Mutations in a minibinder against a Micrurus AMP-binding enzyme C-terminal domain-containing protein

Target sequence: MDLFMFQNKHEAVAESAVIGYPHKIKGEGAYAFIVLKKGFKLSQENLASELQSLVSKEIAKYAAPDHVQVARHLPKTRSGKIMRRVLKNIVENKADELGDLTTLDDHDTVKEIIEGHKKLLQKDQSQ

Starting binder: MSKKEKIKKLKKKQKELLKEAKEAFKEYPKNKPNDDKDTFEIIAEIVKAAIPAIFFYKEIKKLAQ

Structure prediction before any mutation:
Amino acid sequence: MDLFMFQNKHEAVAESAVIGYPHKIKGEGAYAFIVLKKGFKLSQENLASELQSLVSKEIAKYAAPDHVQVARHLPKTRSGKIMRRVLKNIVENKADELGDLTTLDDHDTVKEIIEGHKKLLQKDQSQ
Amino acid sequence: MSKKEKIKKLKKKQKELLKEAKEAFKEYPKNKPNDDKDTFEIIAEIVKAAIPAIFFYKEIKKLAQ
Repeated sequence: MDLFMFQNKHEAVAESAVIGYPHKIKGEGAYAFIVLKKGFKLSQENLASELQSLVSKEIAKYAAPDHVQVARHLPKTRSGKIMRRVLKNIVENKADELGDLTTLDDHDTVKEIIEGHKKLLQKDQSQ
Repeated sequence: MSKKEKIKKLKKKQKELLKEAKEAFKEYPKNKPNDDKDTFEIIAEIVKAAIPAIFFYKEIKKLAQ
């Protein structure tokens, strides 16, 4: 294990993005997408619950994200910028409006995020 | 290093991360929360500090058993 990997082991988040989505009560809610670094494992449900609890207790309830999805990767431009417009369309249930996302590197990533979003919505409806 | 010394170090790192999250929160808009794009960037900074703090807390619990 080299020095850079050891330092990254103490920083559990490889990538993150927080996207606003329409919320009936708050007007706009916070949807967090999290990519964990290798070696950091926690289920999406447990991470969401623990994150919401910690932020609510230590900071403020309204600073906690309303939804948390754990993803393997986030969609990025060729310059490495997270494609927030893509994430925004997904959380607004407009995934069919993504159209021209034919880049092979981002296609599987977007598909996995869409499926993760659908699963998150199904859990909310069943409870 | 003893279990007690490891726990002390992890608690210190956890406190430092929570302090970072609280510093990010100081920029949170008080007049119009949740309708400003800067709000979600602040939440992202909070989340980036809070998640490592969760993992340090879990390691502390393991060592304390």

All structures and effects described here were computed by comparing predicted interfaces, and none was measured.

Round 1. Binder Ile51, in the second helix, was mutated to Leu. It had packed against target Val13, Ile34, Leu47 and Leu51. Taken alone, the variant was predicted to bind less tightly than the running best, still the starting design, and was discarded. Leucine no longer reached target Leu51, suggesting that isoleucine's branching fitted this hydrophobic pocket better.

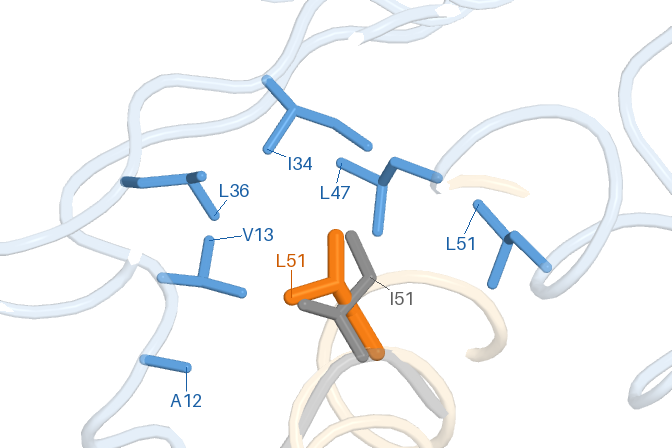
Binder Ile51 to Leu near target Val13, Ile34, Leu47 and Leu51, with the old side chain gray, the new one orange and target residues blue. Here and below, any dashes link polar atoms that lie close in one sampled model; the text follows the consensus of the predictions, so the two can differ.

Round 2. Ala53 to Ser and Lys58 to Ser were combined in the binder's second helix. Ala53 had grazed target Leu54, while Lys58 had lain against target Leu42 and formed a salt bridge with Glu50. With both applied, modelled binding weakened greatly, and the pair was rejected. Ser53 still grazed Leu54, Ser58 made no lasting contact, and the binder shifted on the target. Losing the salt bridge was a plausible cause, although neither mutation was tested separately.

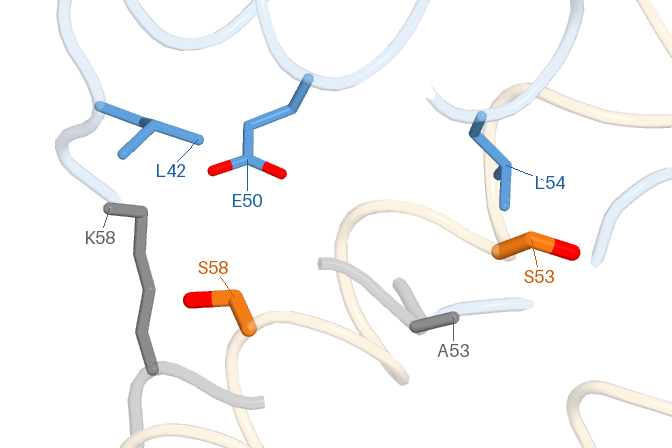
Binder Lys58 to Ser and Ala53 to Ser, with target Leu42, Glu50 and Leu54.

Round 3. The binder's first helix received Leu18 to Met and Lys22 to Arg. Leu18 had touched target Leu54 and Glu58, and Lys22 had packed and ion-paired with Glu58. Predicted affinity increased, and this variant became the running best. Met18 extended its contacts to target Ile59, while Arg22 preserved the salt bridge. The flexible methionine may have covered the target helix more fully, but the credit could not be divided between the mutations.

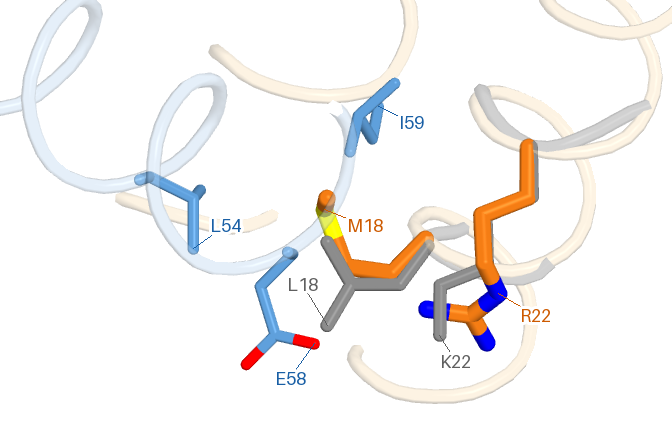
Binder Leu18 to Met and Lys22 to Arg, with target Leu54, Glu58 and Ile59.

Round 4. Binder Ile54, which rested on target Glu50, Leu51 and Leu54, was changed to Asn. The variant was expected to bind about as avidly as the running best and was not kept. Asn54 still touched Leu51 and hydrogen-bonded to Glu50, perhaps making up for lost packing on this partly polar surface.

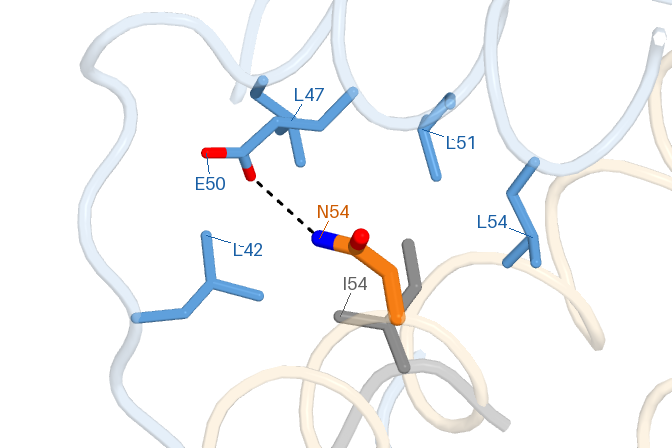
Binder Ile54 to Asn, with target Glu50, Leu51 and Leu54.

Round 5. Binder Ala21, in the first helix and only just in contact with target Ile59, became Glu. This variant was predicted to bind far less tightly than the running best and was dropped. Glu21 likewise only brushed Ile59, while binder Tyr28 lost its packing on target Tyr62. A carboxylate was probably costly beside a hydrophobic residue, though the contacts did not fully explain so large an effect.

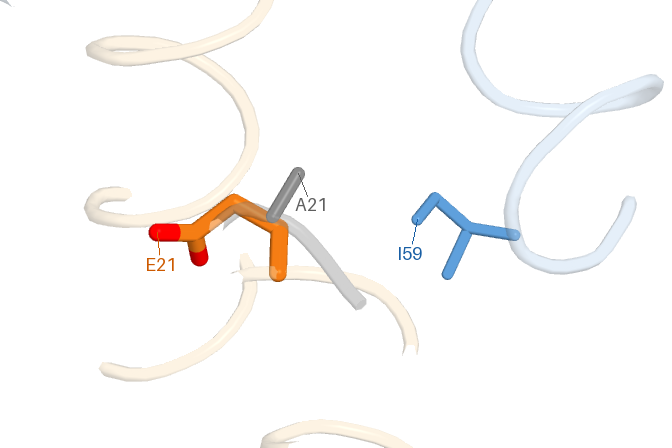
Binder Ala21 to Glu beside target Ile59.

Round 6. Phe25 to Tyr and Phe55 to Val were introduced together. Binder Phe25, in the first helix, had covered target Ile59, Ala60, Tyr62 and Ala63; Phe55, in the second, had contacted target Ala12, Leu36, Phe40, Lys41 and Leu42. Computed binding weakened, and neither mutation was retained. Tyr25 lost Tyr62, and Val55 touched only target Phe6 and Phe40. Either loss of packing could have contributed.

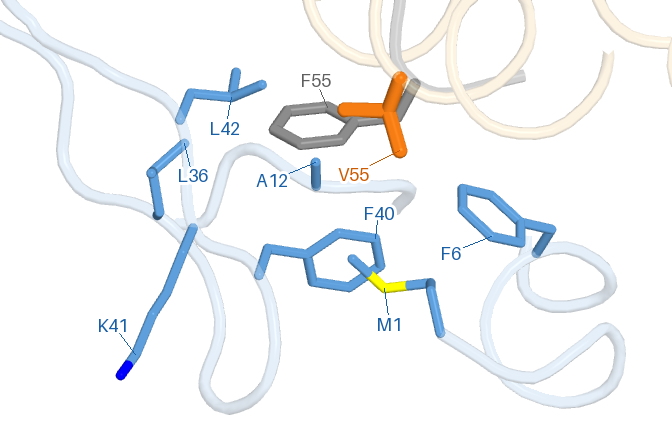
Binder Phe55 to Val, with target Phe6, Ala12, Leu36, Phe40, Lys41 and Leu42.

Round 7. Binder Glu20, a first-helix residue hydrogen-bonded to target His10, was mutated to Arg. Predicted affinity roughly matched that of the running best, which stayed in place. Arg20 found no stable partner, implying that the hydrogen bond had added little.

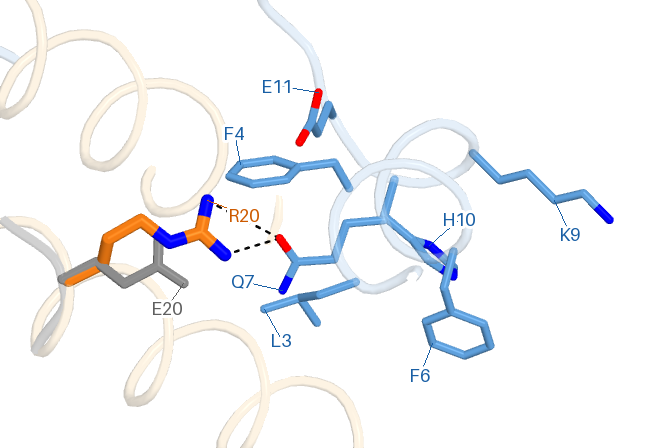
Binder Glu20 to Arg, with target His10 and its neighbours.

Round 8. Glu20 to Gln was paired with Lys37 to Arg. Binder Glu20 had bonded to target His10, whereas Lys37, in the second helix, had no persistent target contact. The variant was expected to bind about as avidly as the running best and was set aside. Neither new side chain engaged the target, again suggesting that the bond from position 20 was dispensable.

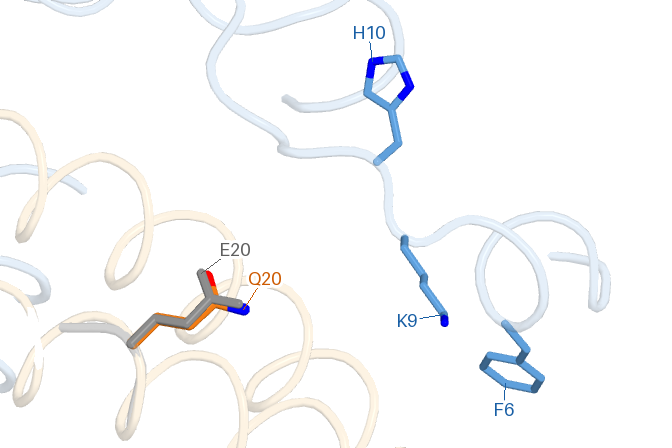
Binder Glu20 to Gln, with target Phe6, Lys9 and His10.

Round 9. Phe40 to Ala and Ile54 to Leu were made in the binder's second helix. Phe40 had lain across the target's strands at Val18, Gly20, Glu28, Gly29 and Ala30, and Ile54 against target Glu50, Leu51 and Leu54. Together, the mutations were predicted to bind about as tightly as the running best and were not adopted. Ala40 touched only Val18, and binder Leu54 lost target Leu51. The aromatic ring apparently contributed less than its broad footprint implied, although new packing by binder Arg22, Ile43 and Ile46 may have compensated.

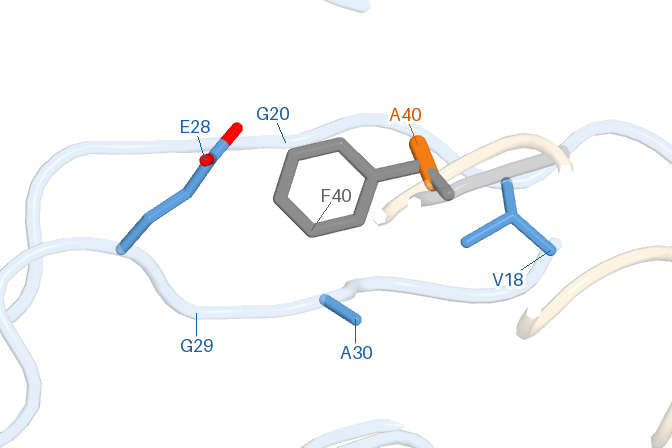
Binder Phe40 to Ala, with target Val18, Gly20, Glu28, Gly29 and Ala30.

Round 10. Arg22 to Phe was combined with Pro52 to Lys. Binder Arg22 had formed the salt bridge with target Glu58, and Pro52, in the second helix, had touched target His10. Modelled binding weakened sharply, and the pair was discarded. Phe22 packed on target Ile59, and Lys52 ion-paired with target Glu11. These contacts may have been poor substitutes for the Glu58 bridge, but removing proline could also have altered the helix.

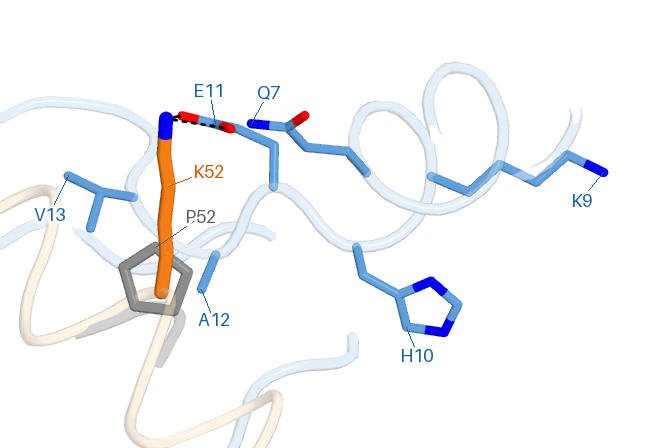
Binder Pro52 to Lys, with target His10, Glu11 and Ala12.

Round 11. Binder Phe55, seated among target Ala12, Leu36, Phe40, Lys41 and Leu42, was changed to Val on its own. Predicted affinity decreased relative to the running best, and Phe55 was retained. Valine reached only target Phe40 and was probably too short to fill the site. This mutation could therefore have accounted for the decline in round 6.

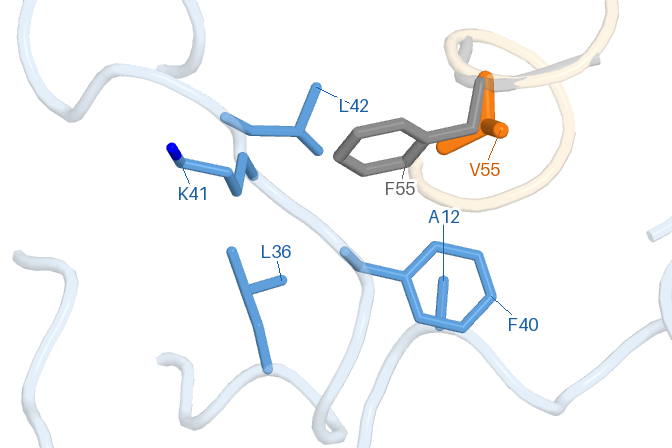
Binder Phe55 to Val, with target Ala12, Leu36, Phe40, Lys41 and Leu42.

Round 12. Binder Phe25, packed on target Ile59, Ala60, Tyr62 and Ala63, became Trp. The variant was expected to bind about as avidly as the running best and was not carried forward. Trp25 kept the same partners, though binder Tyr28 lost contact with Tyr62. The site seemed to accommodate a larger ring without rewarding it.

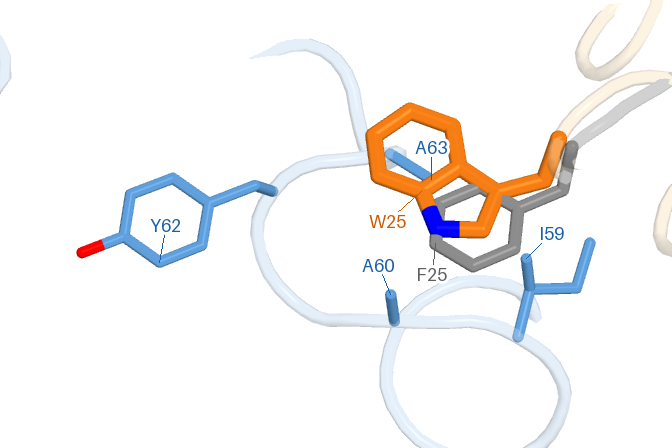
Binder Phe25 to Trp, with target Ile59, Ala60, Tyr62 and Ala63.

Round 13. Binder Phe40, spread over target Val18, Gly20, Glu28, Gly29 and Ala30, was mutated to Glu. Taken alone, the variant was predicted to bind more tightly, and it became the running best. Glu40 packed on Val18, Ile19 and Gly20, hydrogen-bonded to the Gly20 backbone and formed a salt bridge with target Arg84. Binder loop residue Asn34 also gained a backbone hydrogen bond to target Glu28. Exposed backbone and a nearby positive charge likely favored a carboxylate, offering interactions that neither Phe nor Ala could make.

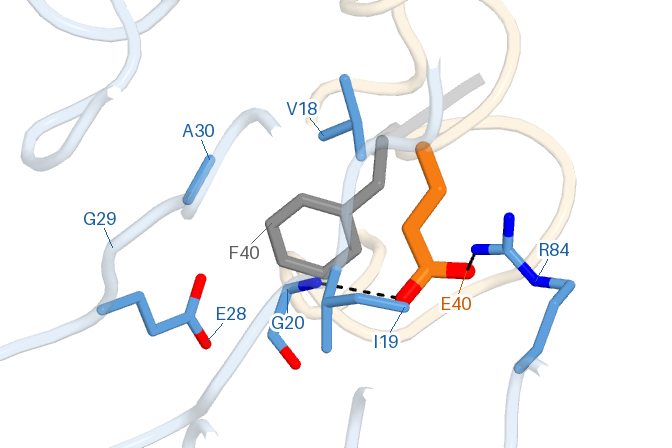
Binder Phe40 to Glu, with target Val18, Ile19, Gly20 and Arg84.

Round 14. Lys32, in the binder's loop and marginally touching target Glu28, was changed to His. Computed binding weakened, and the mutation was rejected. His32 made no steady contact, and binder Asn34 lost its hydrogen bonds to target Glu28 and Gly29. Lysine may have helped position the loop through attraction to the acidic Glu28.

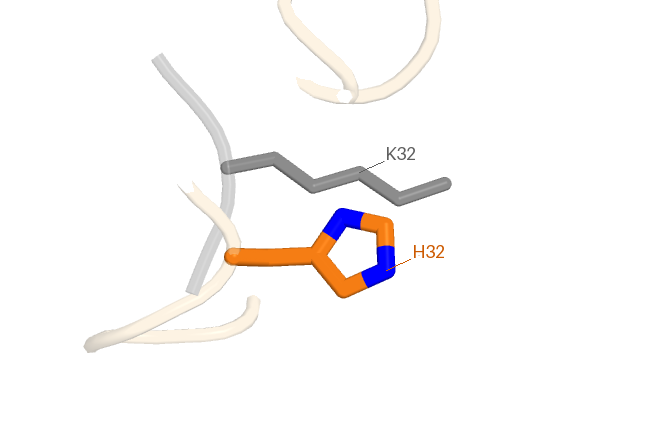
Binder Lys32 to His, with no target residue near enough to be shown.

Round 15. Tyr28 to Phe accompanied Pro52 to Asn. Binder Tyr28, in the loop, had packed on target Tyr62, and Pro52 by then rested on target Ala12. Predicted affinity approximately matched that of the running best, which was kept. Phe28 maintained the ring contact, while Asn52 touched target Lys9 and His10 and hydrogen-bonded to the backbone of Glu11 and Ala12. Neither the tyrosine hydroxyl nor the proline appeared essential, pointing tentatively to position 22 as the problem in round 10.

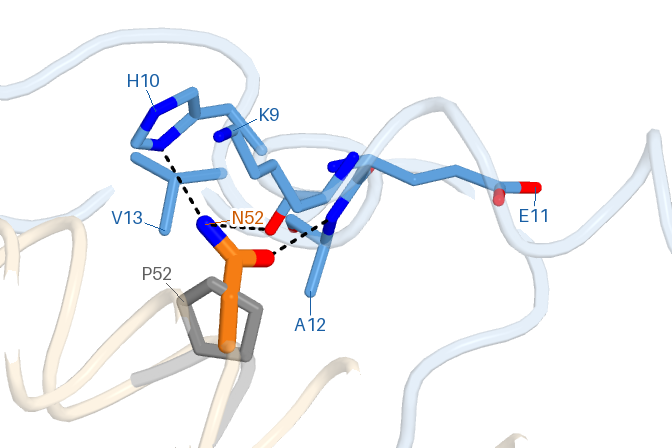
Binder Pro52 to Asn, with target Lys9, His10, Glu11 and Ala12.

Round 16. Ala50 to Met and Phe56 to Val were made in the binder's second helix. Ala50 had lightly touched target Leu51, Leu54 and Val55, and Phe56 no longer held any steady target contact. The variant was expected to bind far less avidly than the running best and was dropped. Val56 stayed clear of the target. Met50 packed on target Leu54, Val55 and Ile59, but binder Met18, Phe25 and Tyr28 lost Ile59, Ala63 and Tyr62, respectively. Its bulk may have displaced these neighbours, although an effect of Val56 was not excluded.

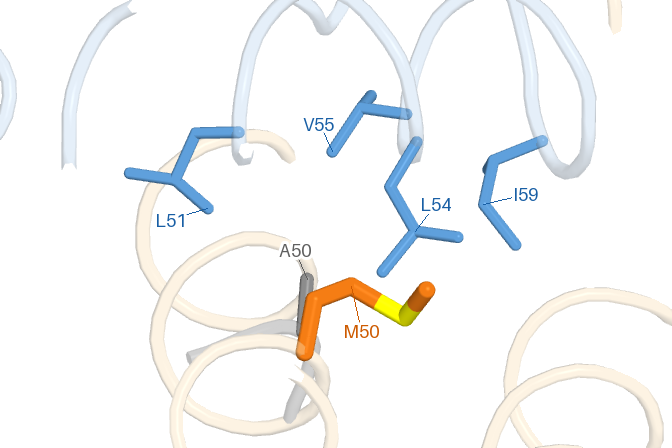
Binder Ala50 to Met, with target Leu51, Leu54, Val55 and Ile59.

The best design overall came from round 13 and carried Leu18 to Met, Lys22 to Arg and Phe40 to Glu. Its interface was modelled with confidence, and its predicted binding was far better than that of the starting design.

Final binder: MSKKEKIKKLKKKQKELMKEAREAFKEYPKNKPNDDKDTEEIIAEIVKAAIPAIFFYKEIKKLAQ

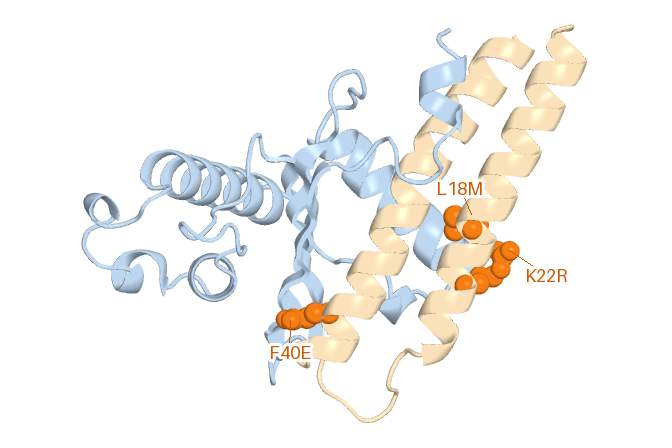
The final complex, with the target pale blue, the binder pale orange and side chains differing from the start as orange spheres.

The predictions favored a hydrophobic centre bordered by matched charges. Binder position 51 suited Ile in the pocket around target Ile34 and Leu51, and position 55 a large ring against target Leu36, Phe40 and Leu42. Position 25 accepted Phe or Trp over target Ile59 and Tyr62, with Met18 packing nearby. The clearest single gain came from Glu at position 40, facing target Arg84 and the Gly20 backbone. Paired mutations also supported basic residues at 22 and 58, opposite target Glu58 and Glu50. Binder positions 20 and 54 tolerated change, as did 28, 37 and 52 in the combinations tried. The predictions argued against Leu at 51, Val at 55, Glu in place of the small Ala21, His in place of Lys32 and, less certainly, added bulk at 50.